The target is a PqqD family peptide modification chaperone from Eubacteriales: MNCIDKNLLLKVADGVRAREEEFGLLIVSKTTPAMSLNMDSKFVWNLIDGINTVGNIIDKVKVEYEADDVEENVYAILNGFMQLKLVHQAE

The starting design is a 74-residue minibinder: SREREYRFILINGPNIYIVKAIVIIDDEPDGGDPNLSKLTLIFIYKDENGNEVRLKPVVYMLKDDDFLKELLSQ

Structure prediction before any mutation:
Amino acid sequence: MNCIDKNLLLKVADGVRAREEEFGLLIVSKTTPAMSLNMDSKFVWNLIDGINTVGNIIDKVKVEYEADDVEENVYAILNGFMQLKLVHQAE
Amino acid sequence: SREREYRFILINGPNIYIVKAIVIIDDEPDGGDPNLSKLTLIFIYKDENGNEVRLKPVVYMLKDDDFLKELLSQ
Repeated sequence: MNCIDKNLLLKVADGVRAREEEFGLLIVSKTTPAMSLNMDSKFVWNLIDGINTVGNIIDKVKVEYEADDVEENVYAILNGFMQLKLVHQAE
Repeated sequence: SREREYRFILINGPNIYIVKAIVIIDDEPDGGDPNLSKLTLIFIYKDENGNEVRLKPVVYMLKDDDFLKELLSQ
């Protein structure tokens, strides 16, 4: 499990398009198979706006889920997005 | 109606699965107009015990929907 610098900003990669669904989110891109995100992954995805730091994302997940022990799950979700090239460091 | 299989990636929190998506396209619900075609999307994957799981179908109408057209272009 790789921790992520909490001061880091992330952005959605160019050409990645998403559509909100009641079950979660659909994602299309020209370089990957289409993707389906569940509600938890959608919540995290929707926080990736180039403004929220990773720390801001963790704090918002804690509030939404009323839970204090979410950091490792958030890191895993964000690392998954980066590994799939959906998301990268904003700079 | 037409039926095709697509490969999708399903992201359930920290878990990532490669899944089969069945796409059913019915061109005849309103006289065969392609812009009125019904699209039904069904995700099928194997869980941790090897059991096949079929998620609830998602239904769309293809009304010049660029997103769905890109989804089908996979």

The binder's first strand pairs with the target's backbone along A34, S36 and N38, placing binder I11 against target L37, F81 and L84. The binder's helix lays F67 across target R17 to R19 and L26 to V28, while its fourth strand meets target E21 and F23. All structures and effects on binding here are computed predictions, not measurements. Each variant makes replacements in the working design, the best binder so far.

Replacing I11->T and L71->R would impair predicted recognition of the target. True? True, and severely. Binder I11 fills a hydrophobic patch and L71 rests on target V28, but the variant cannot be placed reliably. A small polar threonine and a charged arginine probably suit these greasy surfaces poorly, though either could be responsible. The starting design stays.

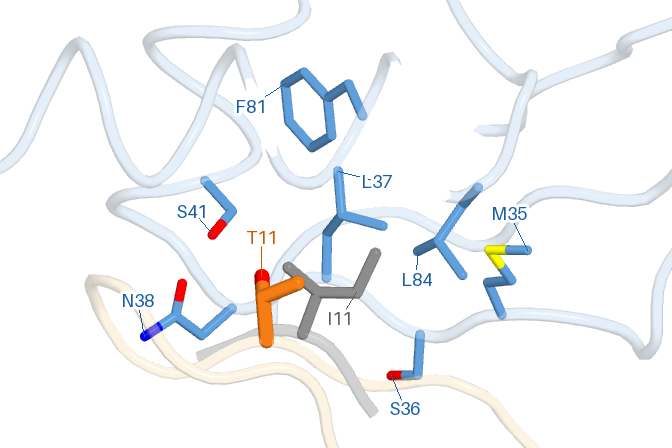
I11->T overlaid on the earlier pose, with the old side chain gray, the new one orange, and target residues including L37, F81 and L84 blue. These views use one predicted model apiece and draw its polar contacts as dashes; the discussion ignores those that don't recur across predictions.

Do L10->Y and F67->S give better predicted affinity than the working design has? No, far poorer. Binder L10 lies against target S36 and F67 covers a broad patch, whereas the variant has no dependable binding position. Serine gives up the ring's surface and tyrosine may crowd the paired strand. Neither is kept.

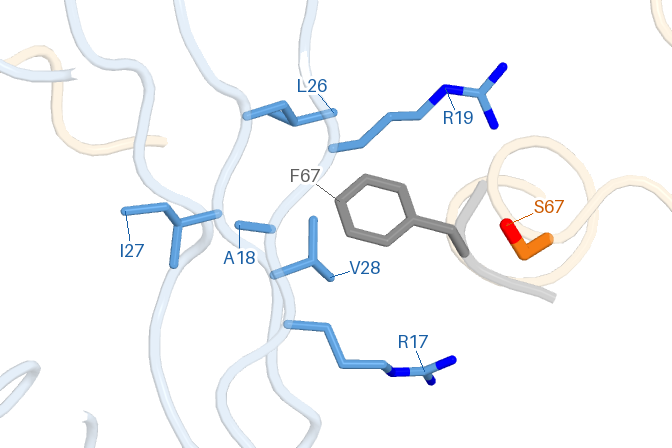
F67->S beside target R17 to R19 and L26 to V28.

Do I18->V and P57->E make the modelled binder stickier? No, about equally sticky. Neither position holds a consistent target contact before or after, which may explain the tolerance. Binder K56 gains a hydrogen bond to target S36 and binder L68 meets target R19, but the working design stands.

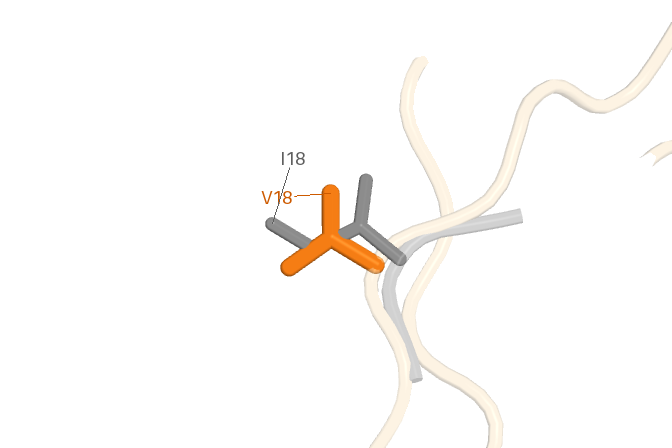
I18->V, with no target residue near enough to draw.

Combining P57->E with D65->E would impair predicted recognition. True? Not true; it improves, and both replacements enter the working design. Position 57 still has no stable contact. Binder residue 65 loses its salt bridge to target R19, while binder D64 now lies against that arginine and pairs with target R17. Binder V58 and Y60 give up contacts too. The earlier neutral result with P57->E points tentatively to D65->E, whose longer side chain may rearrange the acidic loop.

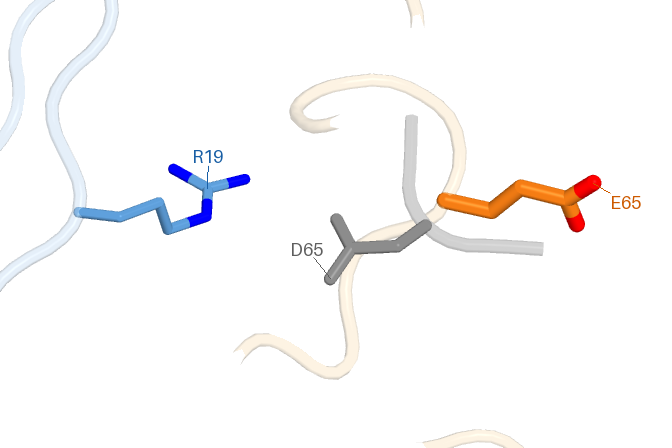
D65->E beside target R19.

Is better affinity expected from K56->R and V59->N? No, much poorer, so both are dropped. Binder K56 only grazes target N38, as binder V59 does target E21, yet the variant finds no convincing fit. Asparagine favors strands less than valine does, but such faint contacts do not explain the loss.

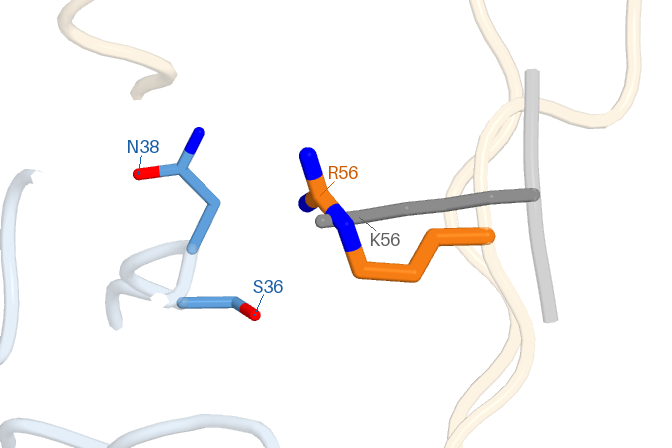
K56->R overlaid on the earlier pose, near target S36 and N38.

Are I11->H and N12->Y predicted to make the binder stickier? No, far less sticky, and neither stays. Binder I11 nestles against target M35, L37 and F81, and binder N12 hydrogen-bonds to target N38. The new arrangement is uncertain. Histidine is another polar substitute at a hydrophobic position, and tyrosine may be too large to reproduce asparagine's bond.

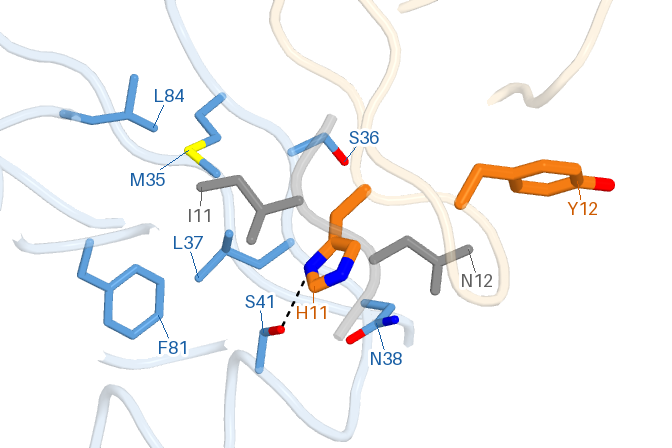
I11->H and N12->Y with target M35 to N38, F81 and L84.

Introducing V58->I and L71->F would impair modelled recognition. True? True, by a wide margin, leaving the working design unchanged. Binder V58 has no regular partner, L71 touches target V28, and the variant cannot be positioned with confidence. Position 71 may need leucine's size and shape, although both its replacements have come with a second change.

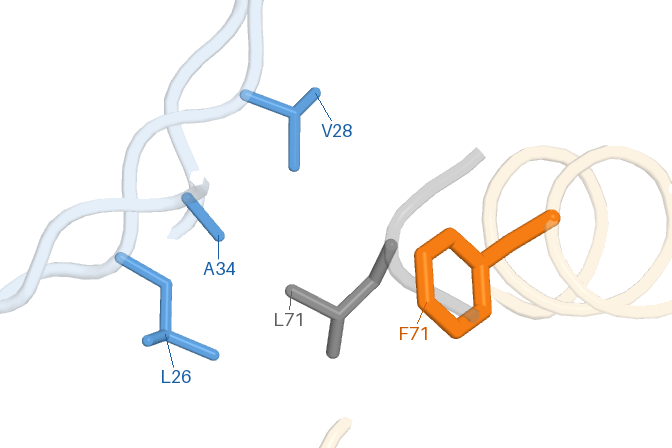
L71->F overlaid on the earlier pose, near target L26, V28 and A34.

Do L41->I and E70->Q give better computed affinity? No, poorer, and they are set aside. Either side chain at binder position 41 just brushes target L26. Binder Q70 still meets target V28, reaches target S29 and hydrogen-bonds to the backbone of target G15, but lacks glutamate's salt bridge to target R17. That lost charge pair may matter, as may binder F8 and I9 slipping from target M35 and L84, respectively.

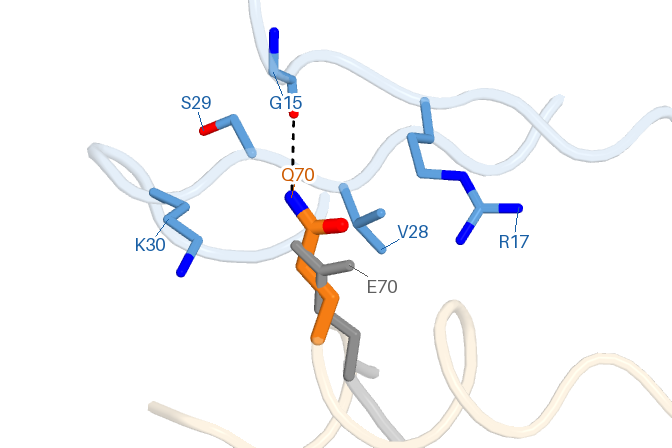
E70->Q among target G15, R17, V28 and S29.

Do L41->I and K56->S make the binder stickier in the prediction? No, much less sticky, so the working design holds. Binder I41 sits more firmly on target L26 than leucine does, while S56 loses lysine's light touch on target N38. Binder F8 again parts from target M35. Both variants containing I41 share that loss, so its branching near the backbone may shift the sheet, though neither tests it alone.

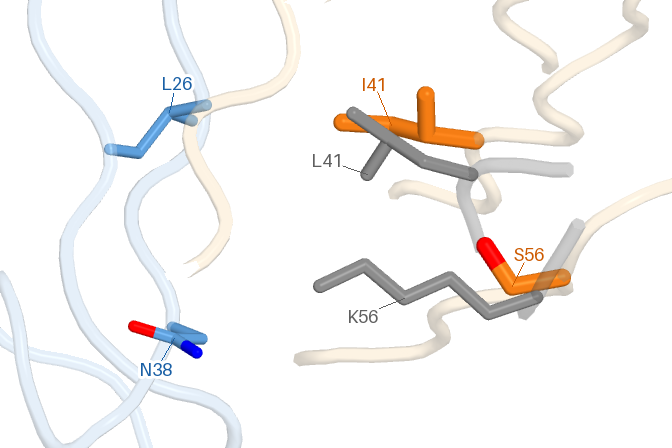
L41->I and K56->S with target L26 and N38.

Making P14->G and L62->K would impair predicted recognition. True? Not true; it improves greatly, and both are carried forward. Binder position 14 skims target A76 and I77 before and after, and K62 gives up leucine's contact with target R19. Elsewhere, binder L41, E57 and V59 settle onto target L26, F23 and E21, respectively, while binder Y60 and I11 lose some packing. A more flexible loop or a lysine content to face water may let the sheet reseat, but the credit cannot be divided.

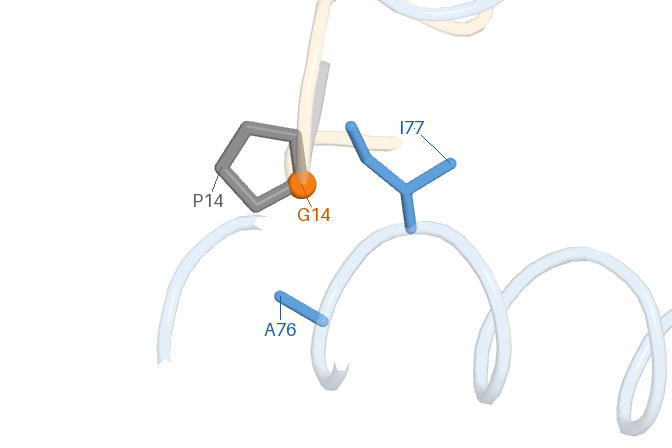
P14->G near target A76 and I77.

Do R7->E and I18->V improve on the working design's predicted affinity? No, it is about equal, and neither is adopted. Binder position 7 leans on target P33 with either charge, suggesting that the contact relies on something other than the charged tip. Position 18 remains away from the interface.

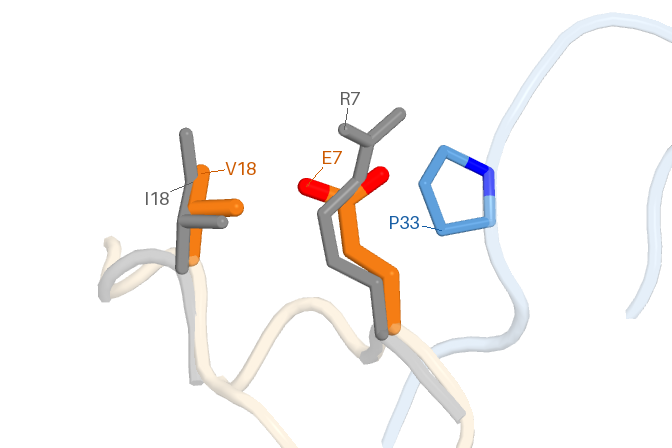
R7->E and I18->V with target P33.

Is the binder expected to be stickier with L41->K and E57->D? No, far less sticky, and both are discarded. Binder L41 and E57 rest against target L26 and F23, while the variant yields no trustworthy complex. Lysine may bury a charge against leucine, and the shorter aspartate may not reach the ring.

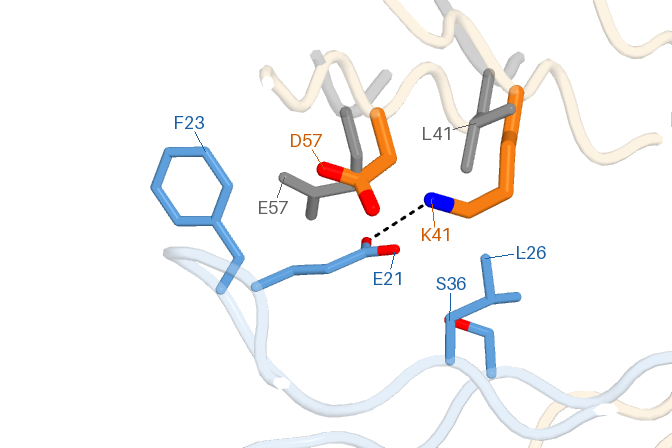
L41->K and E57->D with target E21, F23, L26 and S36.

Pairing E57->R with V59->I would impair computed recognition. True? True, so the working design remains. Binder R57 keeps the contact with target F23, and I59 adds target L26 to valine's partners, target E21 and F23. However, binder F43 leaves target S36 and binder E65 loses its packing against target R19. Extra bulk in one place may loosen the fit elsewhere.

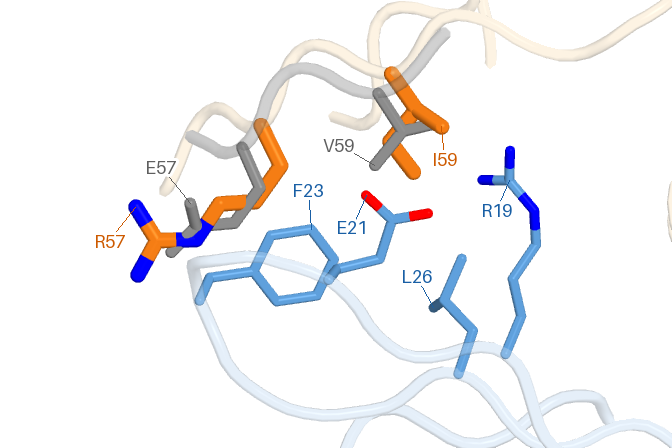
V59->I and E57->R with target R19, E21, F23 and L26.

Do D66->E and F67->Y give better modelled affinity? No, far poorer, and neither is retained. Binder E66 loses aspartate's glancing contact with target R17. Of the whole patch that F67 covers, Y67 keeps only target R19. Tyrosine adds just a hydroxyl, but a snug site may offer it neither room nor a hydrogen-bond partner. That seems the likelier cause, though D66->E may contribute.

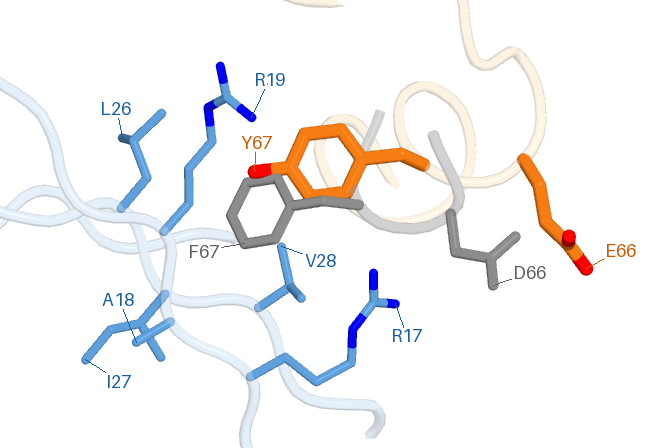
F67->Y and D66->E beside target R17 to R19 and L26 to V28.

Do F8->Y and I9->K make for a stickier binder, as computed? No, a far less sticky one, so nothing changes. Binder F8 covers target A34 and M35, and I9 touches target P33, M35 and L84 while pairing backbones. No reliable placement emerges for the variant, plausibly because a hydroxyl or a charge is costly to bury here.

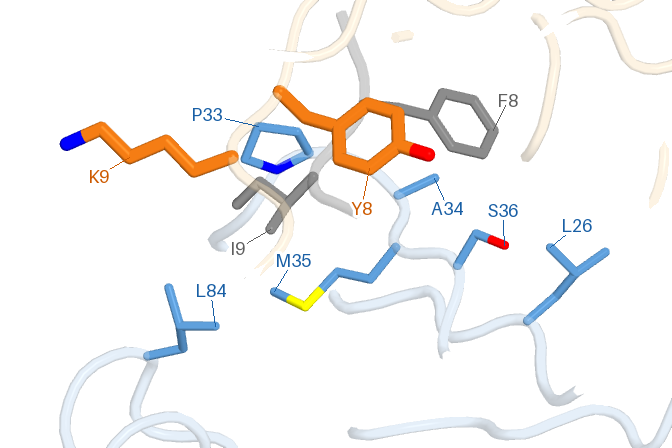
F8->Y and I9->K overlaid on the earlier pose, with target P33 to S36 and L84.

Replacing R7->P and E57->R would impair predicted recognition. True? Not true; it stays steady, and the working design is kept. Binder positions 7 and 57 still meet target P33 and F23, respectively. Tolerance of R57 here suggests that V59->I accounts for the earlier decline, without proving it.

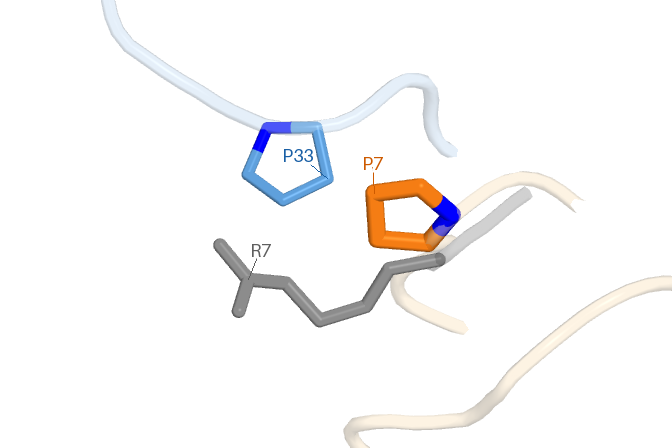
R7->P beside target P33.

The best design overall, predicted to bind far better than the start, carries P14->G, P57->E, L62->K and D65->E: SREREYRFILINGGNIYIVKAIVIIDDEPDGGDPNLSKLTLIFIYKDENGNEVRLKEVVYMKKDEDFLKELLSQ

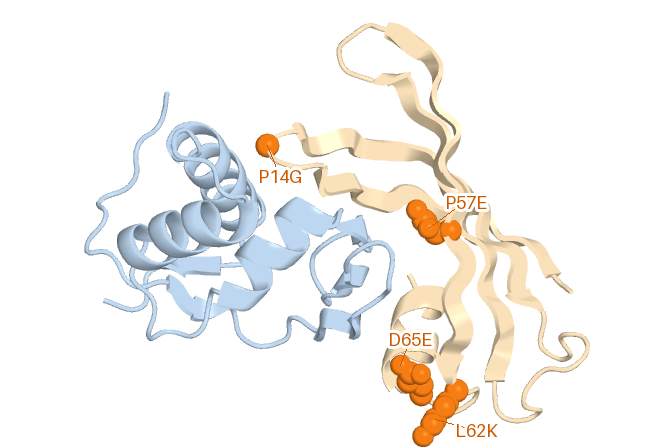
The final complex, with the target pale blue, the binder pale orange and side chains that differ from the start as orange spheres.

The predictions favor a binder strand that pairs with the target's backbone from A34 to N38. It carries hydrophobic side chains at binder positions 8 to 11, with I9 and I11 facing the patch around target M35, F81 and L84, followed by a compact hydrogen-bonding residue, N12. On the binder's helix they favor phenylalanine at 67, an acid at 70 to pair with target R17, and leucine at 71 against target V28. In the binder's sheet, leucine at 41 and valine at 59 suit target L26, E21 and F23. Glycine at 14 with lysine at 62 is favored as a pair, as are glutamates at 57 and 65, while binder positions 7, 18 and 57 tolerate some variety.

Because the replacements come in pairs, these single-position preferences are inferences. They argue against putting polar or charged groups on the hydrophobic anchors, shrinking or hydroxylating the ring at 67, and assuming that a similar side chain will fit just as well.